Engineer: The target is a Cu(I)-responsive transcriptional regulator from Pseudomonadota, and the binder is a nanobody.

The target sequence is MNISEAAKLSGLSAKQIRDYEKLGLLKPAQRSFSGYRHYEEKDIERLHFIRHSRDVGFSLQQIAQLLALQDDPARNSREVKALTTQHIATLKQQIKQLEKMVSELQRWHNACQGNDSPECPILNGLNRERNGCGCD

The starting nanobody is EVQLLESGGGEVQPGGSLRLSCAASGFTISDNEMSWYRQAPGKQREWVSVIFVDGTTLYAESVKGRFTISRDNAKNTLYLQMSSLRAEDTAVYYCAKFSWEGYYFKAYWGQGTLVTVKP

In silico complex, binder last:
Amino acid sequence: MNISEAAKLSGLSAKQIRDYEKLGLLKPAQRSFSGYRHYEEKDIERLHFIRHSRDVGFSLQQIAQLLALQDDPARNSREVKALTTQHIATLKQQIKQLEKMVSELQRWHNACQGNDSPECPILNGLNRERNGCGCD
Amino acid sequence: EVQLLESGGGEVQPGGSLRLSCAASGFTISDNEMSWYRQAPGKQREWVSVIFVDGTTLYAESVKGRFTISRDNAKNTLYLQMSSLRAEDTAVYYCAKFSWEGYYFKAYWGQGTLVTVKP
């Protein structure tokens, strides 16, 4: 099947498939007679694995580790569990930061009287220095 | 035969710098995903940095801005430049190769080199 069909079946864009190939995370595609990329059913299975791993927030390097563990007959479940334990901790940290954002907004919201006054604790809070996101 | 030999570990003061090397043989380093991992005493091995086949690099959040991964294709050697070292960076550092062998994605590991950051 061609890259367009592989993209449809995997739920990835053609650009994403090409990028994974360039990174070395996908086996280089075989080429058809006319030089276009050709994908086998096993390639689609790998693309599904990559897509699902991205959907739960794994990074590219974590996907590489997962691919290697999946293909390693000598793997132990301790290695896979350790990787997911670290990832769950990362996701919990993100939840904590989102909860902090909600708490800040709720505090400003509750302080706002919702009247005709131009005074706005919400806008005042938003004009403060940003923190906690690490964007700087 | 794939071989990975790490070197450059040692003792360093907090805030100091070290450069780790991984001499590769049996394969071309630029054709493969290459990574650094580390394992502190009593902990699981953790990823530090990767350089992908196309040269894209990524870093663990704990080392971002302090560590730099690079490769020298002429010497077939992977490097990790470490600066602003902290006590939590104390670990055995491993070089790893990830590549397709047929339809299987495989990882190969070196023996490791010890980095100790004195308290």
């Amino acid at each position: 099947m061609n890259i367009s069909e592989a993209a449809k079946l995997s739920g990835l864009s053609a650009k994403q498939i090409r990028d994974y190939e360039k990174l070395g995370l996908l086996k280089p595609a075989q080429r058809s007679f006319s030089g276009y990329r050709h994908y086998e059913e096993k390639d689609i299975e790998r693309l599904h694995f990559i897509r699902h791993s991205r959907d739960v927030g794994f990074s590219l390097q974590q996907i590489a580790q997962l691919l290697a563990l999946q293909d390693d007959p000598a793997r132990n479940s301790r290695e896979v569990k350790a990787l997911t334990t670290q990832h769950i901790a990362t996701l919990k940290q993100q939840i904590k930061q989102l909860e902090k954002m909600v708490s800040e907004l709720q505090r400003w919201h509750n302080a706002c009287q919702g009247n005709d006054s131009p005074e706005c604790p919400i806008l005042n809070g938003l004009n403060r220095e940003r923190n906690g996101c690490g964007c700087d | 035969e794939v071989q990975l030999l790490e070197s450059g570990g040692g003792e360093v003061q907090p805030g100091g710098s070290l450069r780790l090397s991984c001499a590769a043989s049996g394969f071309t380093i630029s054709d493969n995903e290459m990574s650094w991992y580390r394992q502190a005493p009593g902990k699981q091995r953790e990823w530090v940095s990767v350089i992908f086949v196309d040269g894209t690099t990524l870093y663990a959040e704990s080392v971002k801005g302090r560590f730099t991964i690079s490769r020298d294709n002429a010497k077939n050697t992977l490097y990790l430049q470490m600066s602003s070292l902290r006590a939590e960076d104390t670990a055995v550092y491993y070089c790893a190769k990830f590549s397709w062998e047929g339809y299987y994605f495989k990882a190969y590991w070196g023996q490791g080199t010890l980095v100790t950051v004195k308290p």

Where do they meet?

Analyst: The site spans target helices and loops, around Lys22 to Lys27, Glu40 to Arg46 and Leu60 to Asp71. The binder's CDR2 and CDR3 make most of the contacts. Numbering is sequential along each chain and follows no antibody scheme. All structures and outcomes here come from computation, and none is measured.

Engineer: The start is our first reference. In its CDR3, Phe98 lies against target Ala64, Gln65 and Ala68. What does F98R do?

Analyst: Predicted affinity decreases sharply, so Phe98 stays. The variant has no reliable pose, but a charged side chain probably suits this alanine-rich surface poorly.

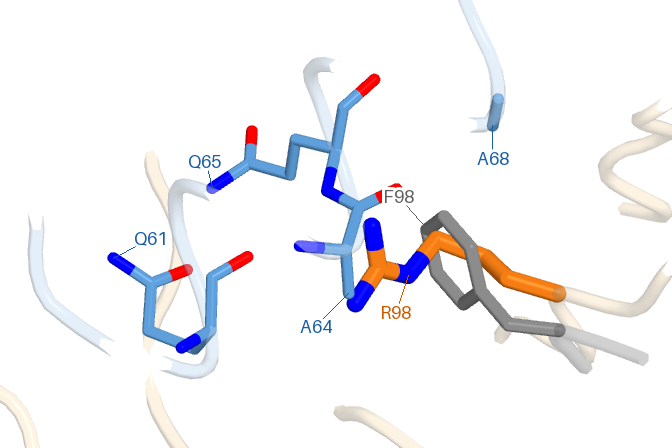
F98R laid onto the reference pose near target Ala64, Gln65 and Ala68, with the old side chain gray, the new one orange and target residues blue. The close-ups each come from a single predicted structure, whose polar contacts are dashed; the text counts only contacts that most of the models share.

Engineer: Also in CDR3, Phe105 contacts target Ala64, Leu67 and Ala68, and its backbone hydrogen-bonds to Asp71. What about F105V?

Analyst: It brings a large predicted loss and is dropped. This pose is also too uncertain to read, though valine is probably too short to cover that hydrophobic patch.

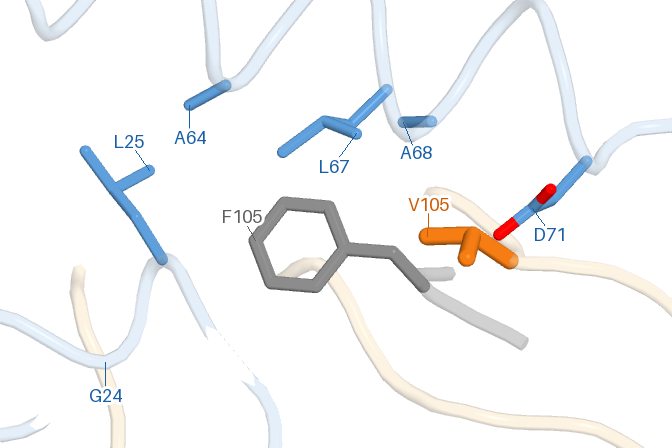
F105V laid onto the reference pose near target Ala64, Leu67, Ala68 and Asp71.

Engineer: And F105Y, against the same patch?

Analyst: Predicted affinity increases, making this the reference. Tyrosine keeps the same contacts, while binder Val53 gains contact with target Gly24, and binder Asp54 with target Leu23. The hydroxyl shows no new bond, so the benefit may come from a small shift in seating.

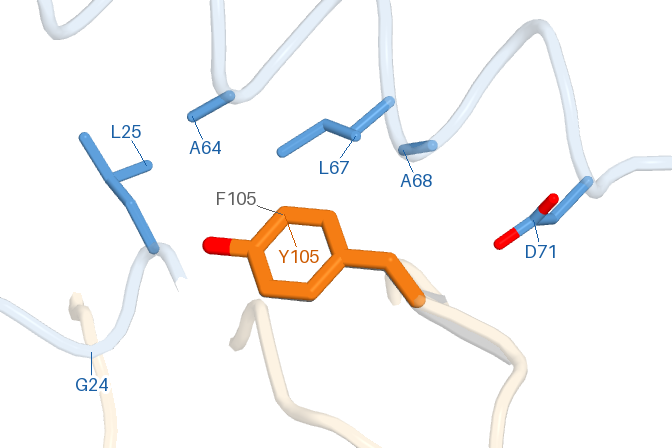
F105Y beside target Ala64, Leu67, Ala68 and Asp71.

Engineer: Glu33 in CDR1 only grazes target Leu25 and Ala64, and Val50 in CDR2 only grazes target Gln61. How do E33I and V50T fare together?

Analyst: They give a predicted gain, and both enter the reference. Ile33 settles against target Leu23, Gly24 and Leu25, while Thr50 stays marginal. Some contacts go, including binder Trp100's hydrogen bond to the target Gly24 backbone. Replacing a charge beside two leucines with a hydrophobic group plausibly helps, but this variant cannot separate the two changes.

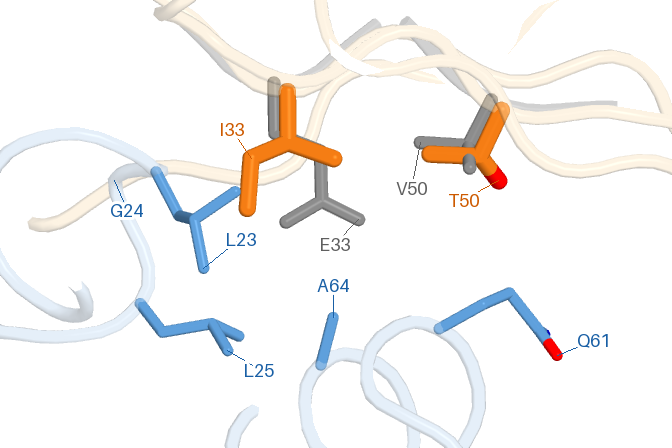
E33I and V50T with target Leu23, Gly24, Leu25, Gln61 and Ala64.

Engineer: Tyr104 in CDR3 rests on target Asp71. What happens with Y104R?

Analyst: Predicted affinity is about the same, so Tyr104 stays. Arginine keeps the contact and hydrogen-bonds to Asp71's backbone, which may merely replace a bond to water.

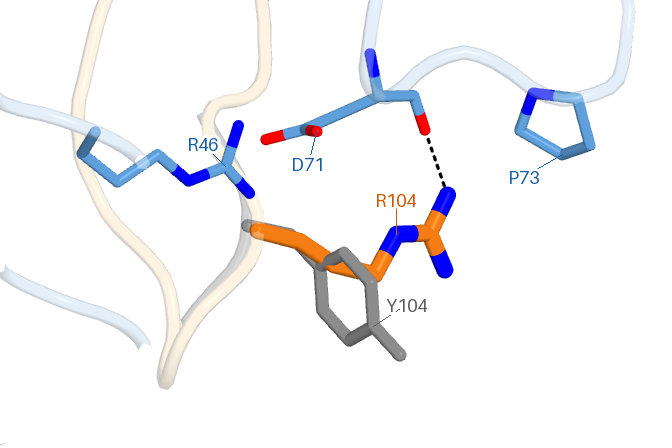
Y104R near target Arg46, Asp71 and Pro73.

Engineer: Binder Ile33 now covers target Leu23, Gly24 and Leu25. What does I33Y give?

Analyst: A large predicted loss, and Ile33 remains. Tyrosine leaves those residues for target Ala64, and CDR2 loses contacts with target Lys22 and Gly24. The ring seems too bulky for the space isoleucine fills.

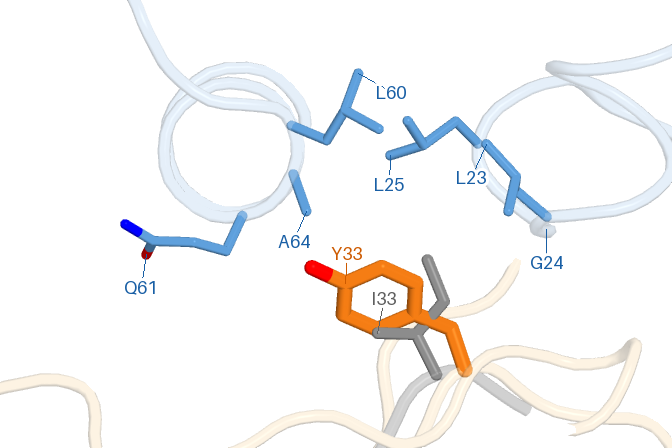
I33Y among target Leu23, Gly24, Leu25 and Ala64.

Engineer: Phe52 in CDR2 touches target Leu23, Leu60 and Gln61. How about F52Y?

Analyst: Predicted affinity decreases steeply, so Phe52 is kept. Tyrosine still meets both leucines and hydrogen-bonds to Gln61's backbone. Burying a hydroxyl among leucines may cost more than that bond returns.

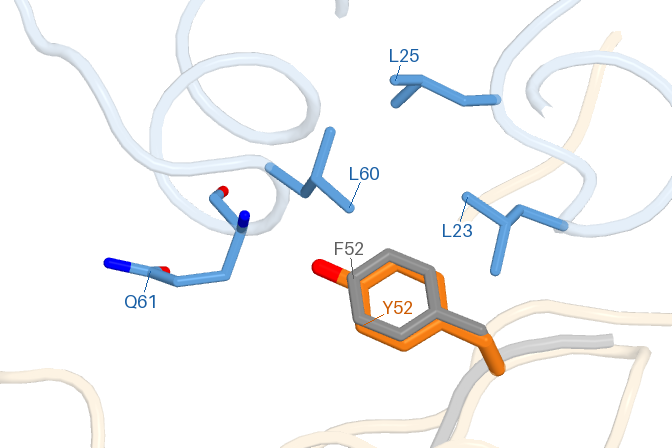
F52Y beside target Leu23, Leu25, Leu60 and Gln61.

Engineer: Gly102 in CDR3 hardly reaches target Lys27. And G102S?

Analyst: The prediction is essentially level, and glycine stays. Serine is just as peripheral. Binder Tyr103 loses a hydrogen bond to target Glu40, apparently at little cost.

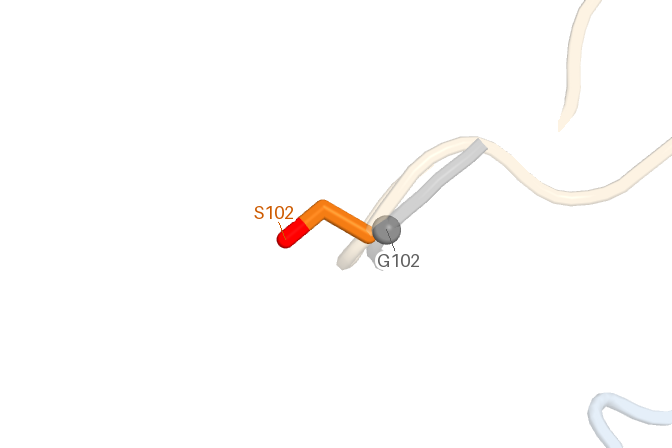
G102S, with no target residue close enough to draw.

Engineer: In the reference, Tyr103 has that bond, touches target Lys42 and bonds through its backbone to target Arg46. What does Y103N do?

Analyst: Predicted affinity holds steady, and the reference stands. Asparagine gives up Glu40 and Lys42, hydrogen-bonds to target Lys27 and preserves the backbone bond. This suggests the ring is dispensable.

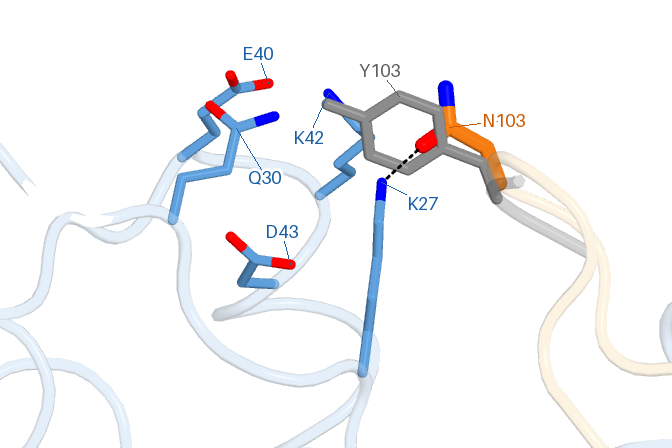
Y103N near target Lys27, Glu40 and Lys42.

Engineer: Back to binder Ile33, on target Leu23, Gly24 and Leu25. What about I33A?

Analyst: The predicted loss is large, so isoleucine stays. Alanine only brushes Leu23, and binder Phe98 loses contact with target Ala64 and Gln65. New hydrogen bonds from binder Trp100 to the target backbone do not compensate. With I33Y, this points to a space that fits a medium-sized hydrophobic side chain.

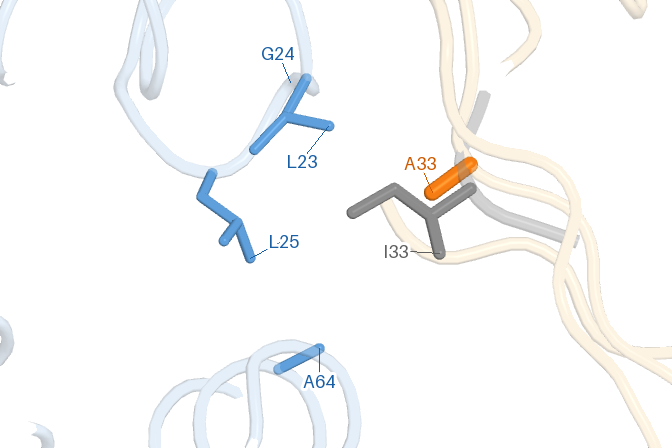
I33A with target Leu23, Gly24, Leu25 and Ala64.

Engineer: Binder Phe98 spans target Ala64, Gln65 and Ala68. How does F98W fare?

Analyst: There is no appreciable predicted difference, and Phe98 remains. Tryptophan covers the same residues, while binder Trp100 picks up target Leu67. Either aromatic ring seems able to lie over the small alanines.

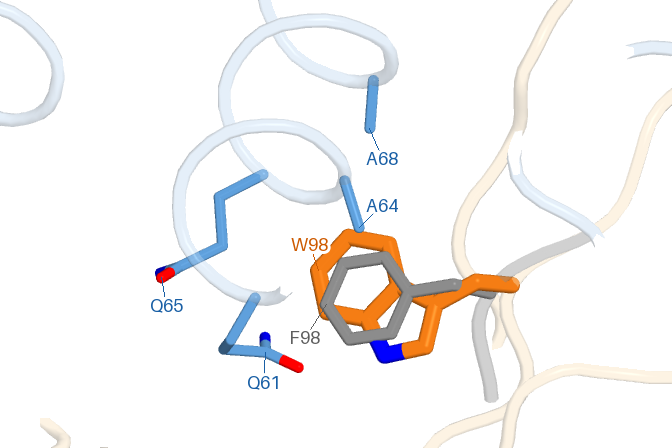
F98W against target Gln61, Ala64, Gln65 and Ala68.

Engineer: Thr56 in CDR2 skims target Leu23. What comes of T56R?

Analyst: Predicted affinity hardly moves, so it is not carried forward. Arginine lies more fully against Leu23, and binder Tyr105 gains a hydrogen bond to the target Gly24 backbone. The contacts do not explain the flat result.

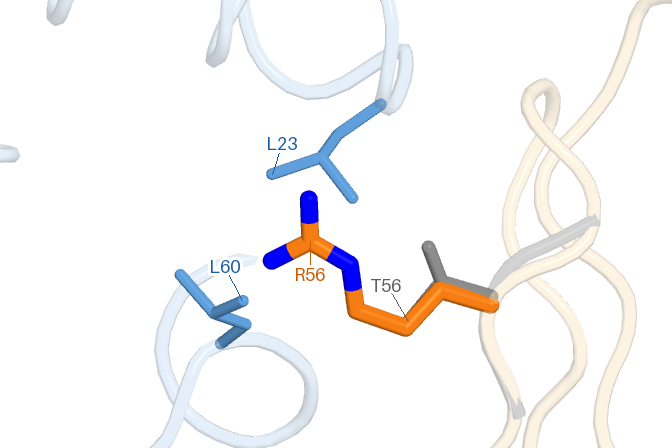
T56R near target Leu23 and Leu60.

Engineer: Lys106 in CDR3 has only glancing contact with target Ala68. And K106S?

Analyst: It is neutral in the prediction, and lysine stays. Serine is equally marginal, so this charge probably matters little.

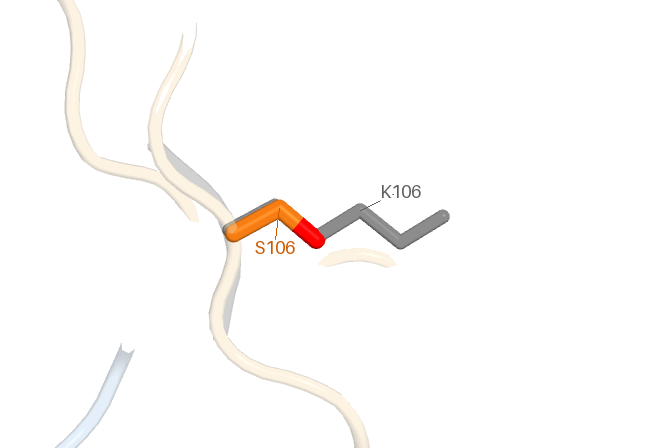
K106S, with no target residue near enough to show.

Engineer: What about T56M, where the binder's threonine skims target Leu23?

Analyst: Predicted affinity is again about unchanged, and Thr56 is kept. Methionine makes fuller contact with Leu23, as arginine does, so extra contact from this position appears to be worth little.

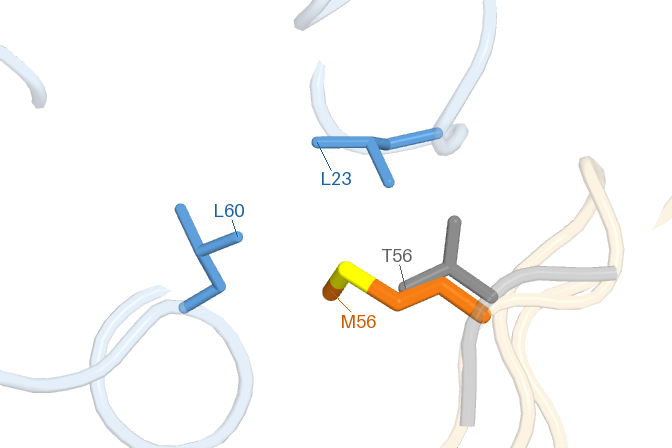
T56M near target Leu23 and Leu60.

Engineer: Binder Tyr105 sits on target Ala64, Leu67 and Ala68, with its backbone bonded to Asp71. What does Y105F do?

Analyst: Predicted affinity increases, and this becomes the reference. Phenylalanine keeps those contacts. Binder Phe52 regains target Leu25, binder Tyr103 regains target Lys27, and binder Trp100 recovers its bond to target Gly24. The opposite change is a predicted gain alongside Glu33 and Val50, so the preferred ring seems to depend on the rest of the interface.

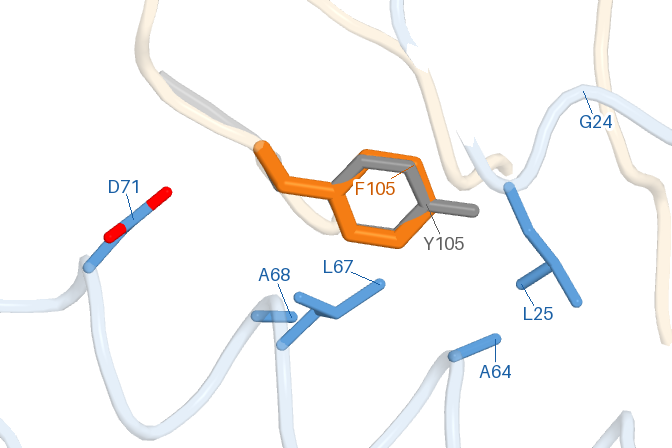
Y105F beside target Ala64, Leu67, Ala68 and Asp71.

Engineer: Which design ranks highest overall?

Analyst: This last one, which differs from the start only by E33I and V50T and shows a large predicted gain over it, with a confidently modelled interface.

Its sequence is EVQLLESGGGEVQPGGSLRLSCAASGFTISDNIMSWYRQAPGKQREWVSTIFVDGTTLYAESVKGRFTISRDNAKNTLYLQMSSLRAEDTAVYYCAKFSWEGYYFKAYWGQGTLVTVKP

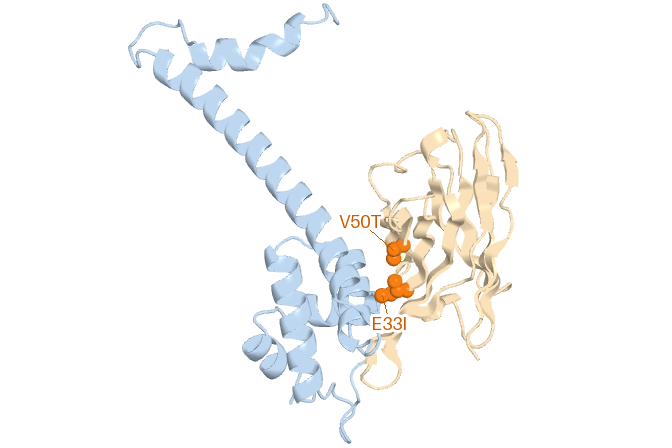
The whole final complex, with the target pale blue, the binder pale orange and the side chains from E33I and V50T as orange spheres.

Engineer: So what does this target want from a binder?

Analyst: The predictions favor well-fitted hydrophobic side chains over two patches. Around target Leu23, Leu25 and Leu60, that means a medium-sized one such as isoleucine at binder position 33, and phenylalanine at 52. Over target Ala64, Leu67 and Ala68, it means aromatics: phenylalanine or tryptophan at 98, and phenylalanine ahead of tyrosine at 105 once Ile33 and Thr50 are present.

Binder Trp100 and the backbone bonds from Val53 and Asp54 to target Leu23 and Lys22 also support the modelled interface, though no variant changes those residues. Binder positions 56, 102, 103, 104 and 106 tolerate the changes tried, without predicted gain.

The predictions disfavor arginine at 98, valine at 105, alanine or tyrosine at 33, and an added hydroxyl at 52, even though it makes a hydrogen bond.